Side-chain substitutions in a nanobody against a DUF4160 protein

The starting design is a 116-residue nanobody modelled against the strands and adjoining loops of a DUF4160 domain-containing protein from Hyphomicrobiales.

The target sequence: MPTIIVLGNVKIQIFGDDHAPPHFHIITPDGEALVRMADFRVLAGKVRGRDARRALQWASQHREDLIDAWRRYNSR

The starting nanobody: EVQLVESGGGLVQAGGSLGLSCSASGLTSPVLVSGWYRQAPGKQREFVARIYSSGDTTYADTVKGRFTISRDNAKNTVYLQMNSLKPEDTAVYYCSSRVSPNTEYWGQGTLVTVSS

Residues are numbered sequentially along each chain, without an antibody numbering scheme. In CDR2, Y52, S53 and S54 lie along the target's L43 to G45 loop, while D56 forms salt bridges with target R36 and R41. Binder R50 and R98 both pair with target D17, and framework F47 rests against target H19. L32 of CDR1 meets target A44, and P101 of CDR3 covers target F15 and E32. These structures, and every verdict on whether a substitution strengthens, weakens or maintains binding, come from computation rather than measurement.

The first trial, S54K/R98Y, ranks far higher than the start. Binder K54 keeps the main-chain hydrogen bond to target L43 and extends its packing to V42. Binder Y98 gives up the salt bridge to lie against target H25 and E32, and both it and binder S100 hydrogen-bond to that glutamate. This trial cannot divide the credit, and both substitutions enter the working design.

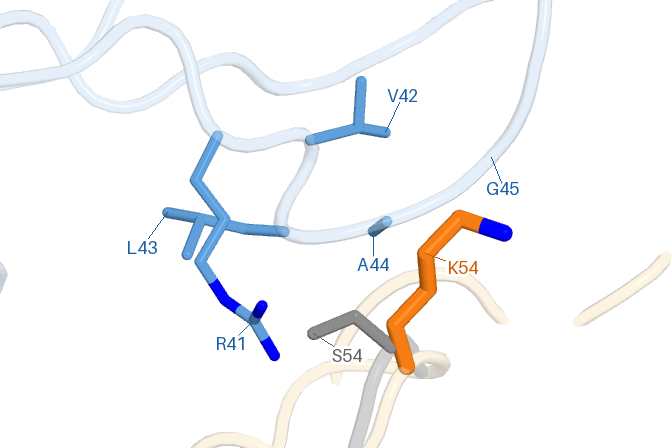
S54K beside target R41 to G45, with the old side chain in gray, the new one in orange and target residues in blue. Here and below, any dashes link polar atoms that lie close in one sampled model; the discussion ignores those that don't recur across predictions.

With S53Y/S100K, the modelled interaction gets weaker. Binder Y53 contacts target A44 but loses the serine's hydrogen bond to the G45 backbone, and K100 only grazes target E32, to which S100 was bonded. Either replacement of a small polar residue could be responsible, and neither is kept.

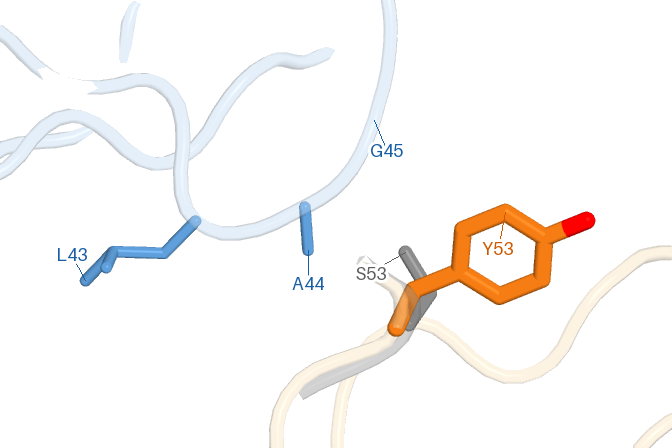
S53Y next to target L43, A44 and G45.

T58P is predicted to be about neutral. The binder's threonine sits just within reach of target H19 and P21, whereas proline settles against P21, and binder Y98 picks up target F15. The added packing brings no clear advantage, so the working design retains threonine.

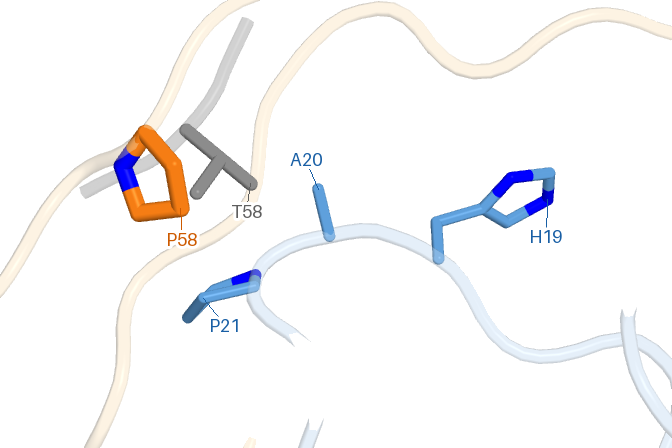
T58P with target H19, A20 and P21.

D56T is far inferior by the score. The binder's aspartate pairs with target R41 and leans on L43; with threonine, the nanobody cannot be placed reliably. A neutral side chain cannot form that salt bridge, which suggests that negative charge matters beside the target's arginines. D56 stays.

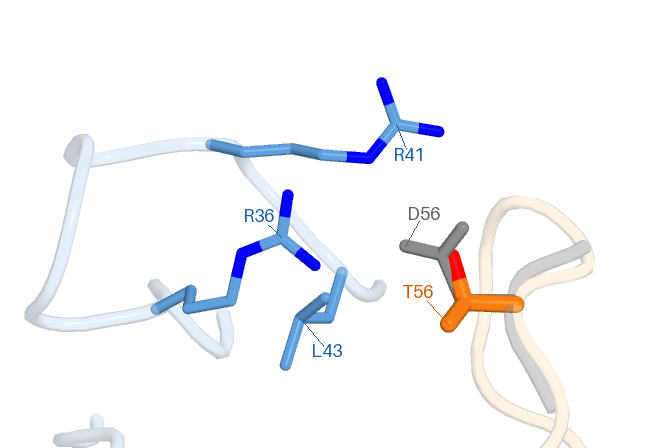
D56T laid onto the earlier design's pose, near target R36, R41 and L43.

Y52I is predicted to be strongly deleterious. The binder's tyrosine spans target L34 and L43, and the variant yields no dependable model of the complex. Isoleucine is hydrophobic too, but its shorter, branched shape probably cannot cover both leucines as a flat ring does. The tyrosine is retained.

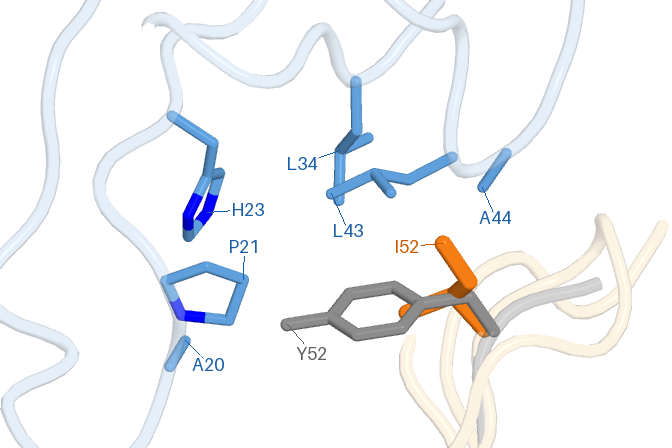
Y52I laid onto the earlier design's pose, among target residues including H23, L34 and L43.

Y98W ranks far lower than the working design and is dropped. Binder Y98 combines ring packing on target H25 and E32 with a hydrogen bond to E32. The variant's position is too uncertain to read contacts from, but tryptophan is larger and lacks the hydroxyl, so aromatic character alone seems insufficient here.

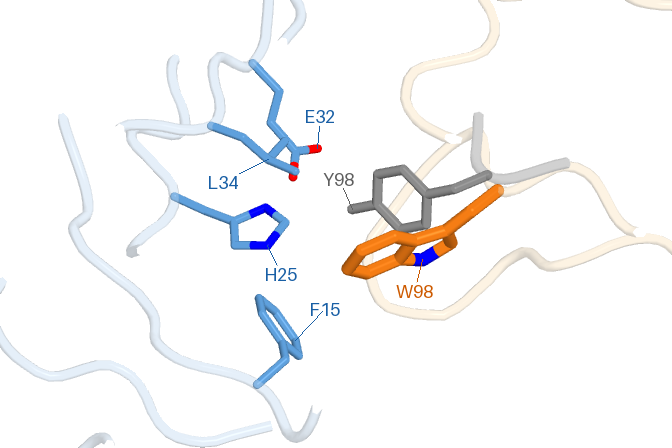
Y98W with target F15, H25, E32 and L34.

The pair L32F/S53D weakens the modelled interaction. Binder F32 reaches beyond target E32 to L34, A44 and G45, and D53 meets target A44 while preserving the bond to G45. Other contacts form as well, although binder Y98 loses its packing against target E32. That loss, or the cost of partly burying a carboxylate, may outweigh the gains. The pair is set aside.

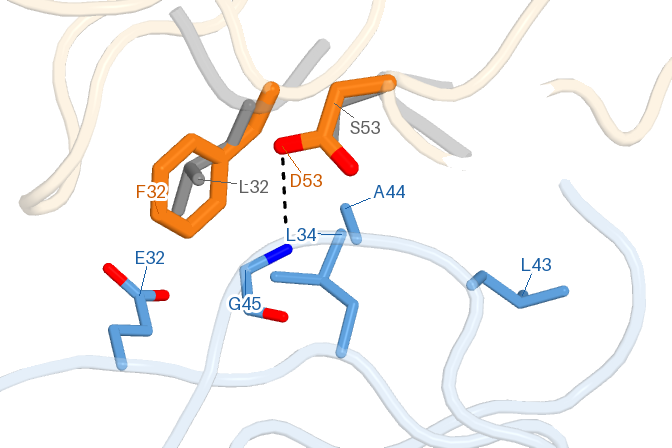
L32F/S53D near target E32, L34 and L43 to G45.

V33Y is predicted to be beneficial. The binder's valine scarcely reaches target L34, whereas tyrosine lies against it, plausibly filling a gap over the leucine. Elsewhere, binder R50 switches from target D17 to D18, Y37 hydrogen-bonds to target H19, and T58 bonds to the backbone of target A20. Y33 joins the working design.

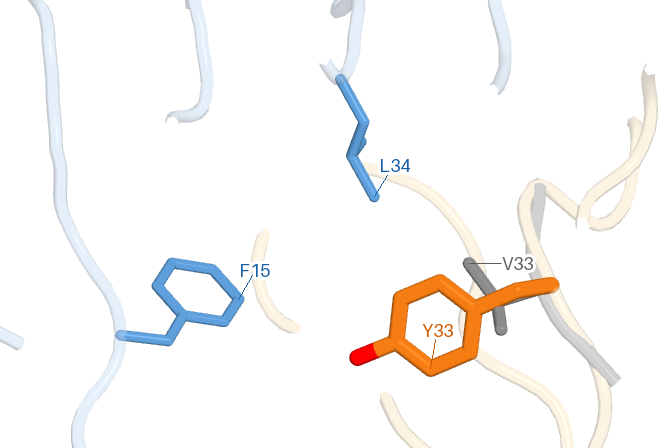
V33Y beside target F15 and L34.

P101I is inferior by the score. The binder's proline has only a marginal contact with target E32; isoleucine reaches target I27 and makes a main-chain hydrogen bond to E32. However, binder S100 loses its hold on that glutamate, and Y37 its bond to target H19. Proline may serve mainly to shape CDR3, and it stays.

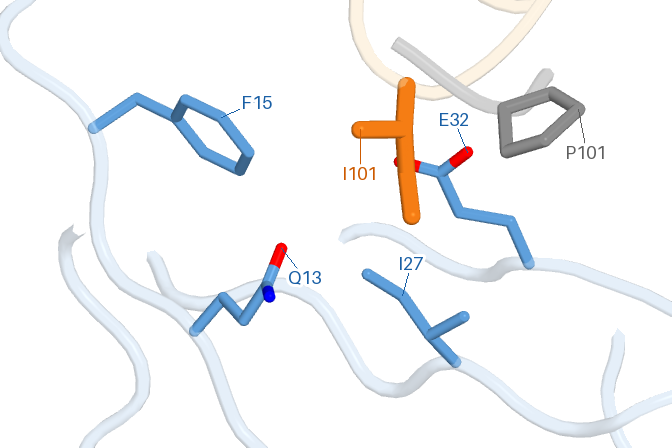
P101I with target Q13, F15, I27 and E32.

S53W ranks lower and is not adopted. Like tyrosine before it, tryptophan exchanges the hydrogen bond to the target G45 backbone for contact with A44. Here the substitution stands alone, supporting the idea that a small binder side chain suits this loop better than a bulky one.

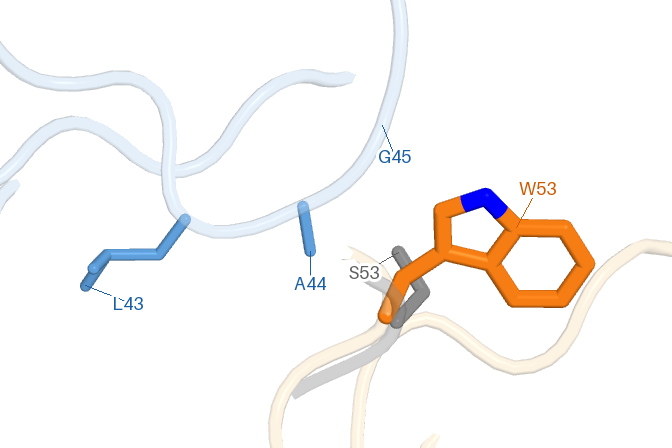
S53W alongside target L43, A44 and G45.

Y33V/K54S restores two starting residues, and the modelled interaction gets weaker. Valine again falls nearly out of reach of target L34, and the hydrogen bonds from binder Y37 and T58 disappear. Serine regains a bond to the backbone of target L43 but leaves V42. This agrees with the earlier gain from Y33 without isolating the lysine's contribution, and the working design is unchanged.

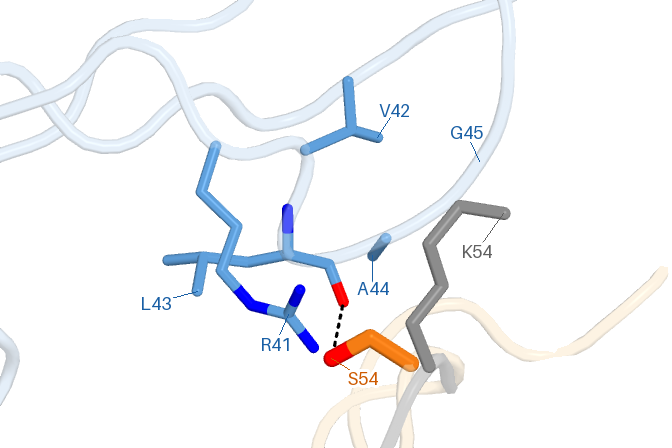
K54S along target R41 to G45.

At the same positions, Y33F/K54V is predicted to be deleterious. Binder F33 still covers target L34, and V54 keeps the main-chain bond to target L43, but contact with target V42 goes, as does the bond from binder S53 to target G45. The cause could be the missing hydroxyl or the shorter, branched residue at 54, so Y33 and K54 both remain.

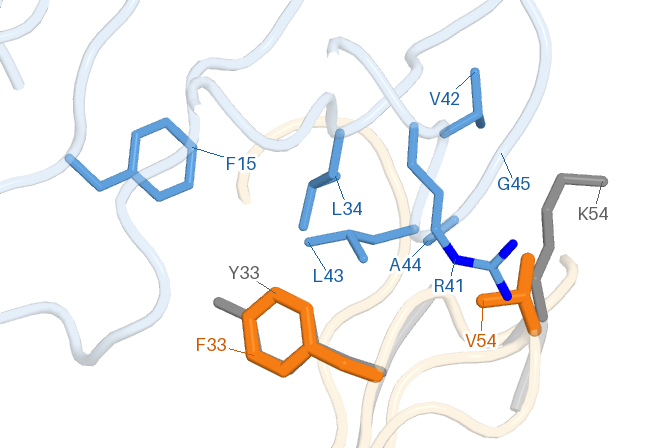
Y33F/K54V with target F15, L34 and R41 to G45.

R50K ranks below the working design and is discarded. Both binder side chains form a salt bridge with target D18, so the contacts do not explain the difference. Arginine's broad guanidinium group may simply offer better geometry for the carboxylate.

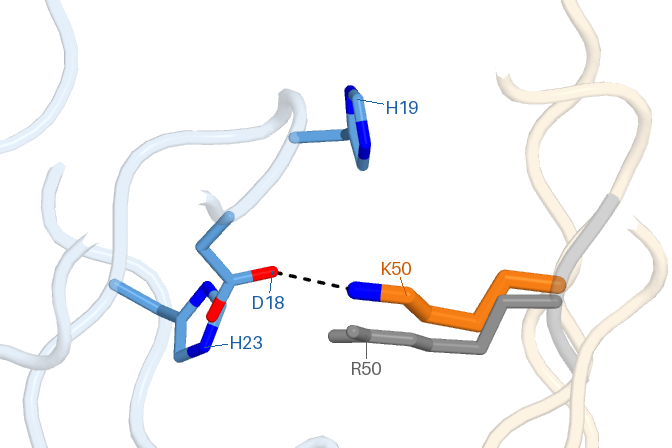
R50K near target D18, H19 and H23.

With Y98P, the modelled interaction gets much weaker. Proline makes no lasting contact where the binder's tyrosine engaged target F15 and E32. Binder R50 also slips from target D18 back to D17, L32 leaves target E32, and T58 loses its bond to target A20. Removing the aromatic ring while constraining the backbone seems to unsettle the wider interface, and Y98 is kept.

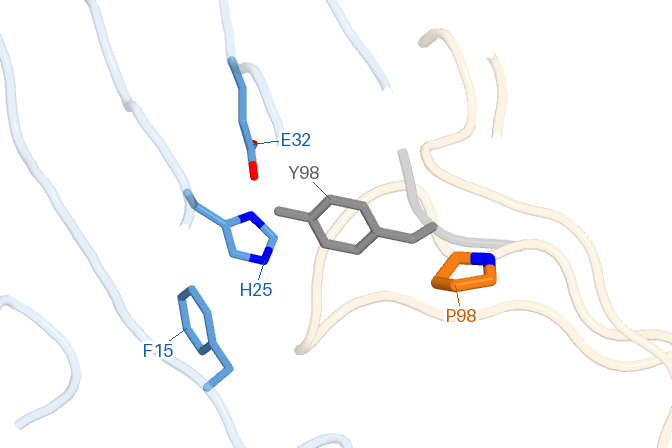
Y98P with target F15, H25 and E32.

T58P, now tried with Y33 present, is superior by the score. Proline surrenders the threonine's hydrogen bond to target A20 and nestles against P21. Binder Y37 moves from target H19 to bond with the side chain and backbone of D18, and F47 gains target A20, although S53 loses its bond to target G45. Since this substitution was about neutral before V33Y, its value apparently depends on how this target loop is already seated. P58 is carried forward.

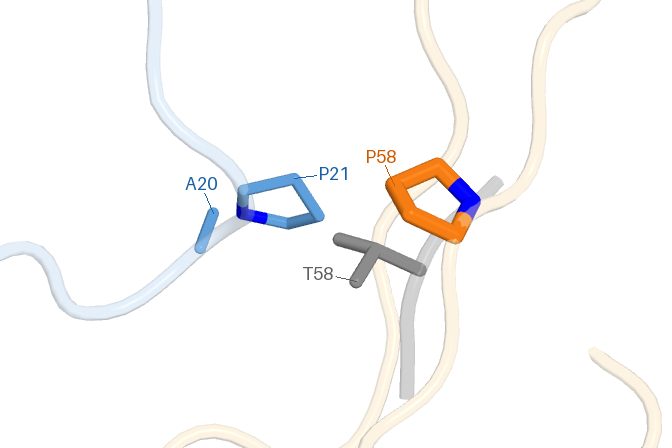
T58P beside target A20 and P21.

N102H is predicted to be deleterious. The binder's histidine maintains the asparagine's contact with target M1 and adds F15, so the contacts offer no evident reason for the decline. N102 stays.

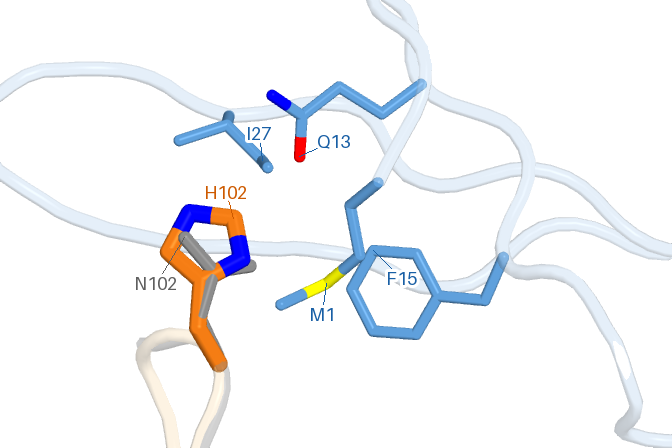
N102H with target M1, Q13, F15 and I27.

R50G/N102T ranks far lower and is not kept. Binder R50 had paired with target D18 and N102 had touched target M1; the variant has no trustworthy docking arrangement. Loss of the salt bridge is a reasonable suspect, given that even lysine fares worse at 50, but the two effects are not separated.

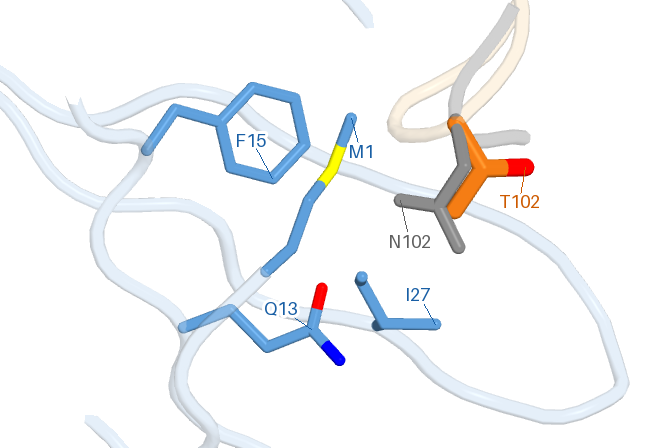
N102T laid onto the earlier design's pose, near target M1, Q13, F15 and I27.

Y98R, a return to the starting residue, is far inferior by the score. Without the tyrosine's packing against target F15, H25 and E32 and its bond to E32, no convincing complex emerges. Because binder K54 is still present, this suggests that tyrosine supplied much of the first trial's gain, though the background has since changed. Y98 remains.

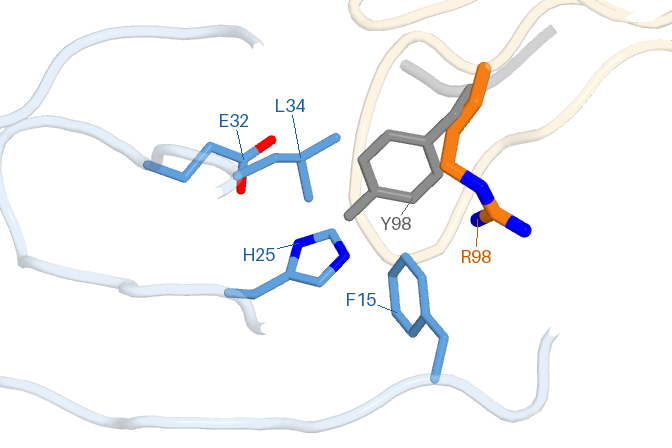
Y98R with target F15, H25, E32 and L34.

The best design overall carries V33Y/S54K/T58P/R98Y. It ranks far higher than the start, and its interface is predicted with confidence.

Its sequence is: EVQLVESGGGLVQAGGSLGLSCSASGLTSPVLYSGWYRQAPGKQREFVARIYSKGDTPYADTVKGRFTISRDNAKNTVYLQMNSLKPEDTAVYYCSSYVSPNTEYWGQGTLVTVSS

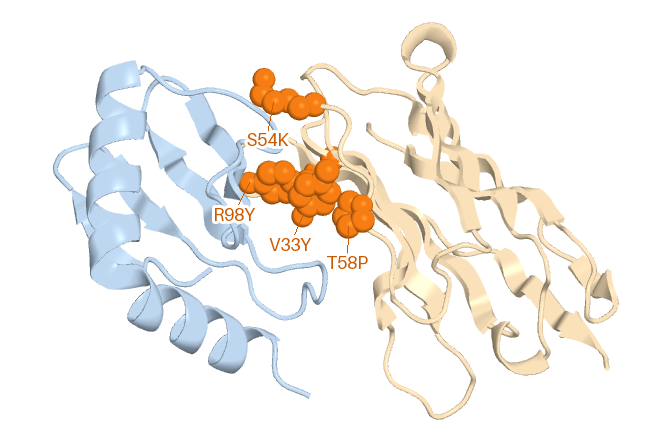
The whole final complex, with the target in pale blue, the binder in pale orange and side chains that differ from the start as orange spheres.

Against this target, the predictions favor tyrosines over the exposed strands. Binder Y98 covers target F15, H25 and E32 and hydrogen-bonds to the glutamate, while Y33 and Y52 meet target L34, with Y52 also reaching L43. They favor complementary charges around these rings: arginine at binder 50 for target D18, and aspartate at 56 for the target's R36 and R41 patch. The target's D18 to P21 loop is held by framework Y37 and F47 and, once Y33 is present, is suited by proline at 58. Binder position 54 bonds to target L43 through its main chain with each residue tried there; lysine adds packing, though it was never tested alone.

The predictions disfavor tryptophan, proline or arginine at binder 98, isoleucine at 52, threonine at 56, lysine at 50 and bulk at 53. They also favor leaving the binder's S100, P101 and N102 as they are, although S100 was changed only in a pair. Larger side chains at 53, 101 and 102 find new contacts yet rank lower, so extra contact alone is a poor guide to predicted binding.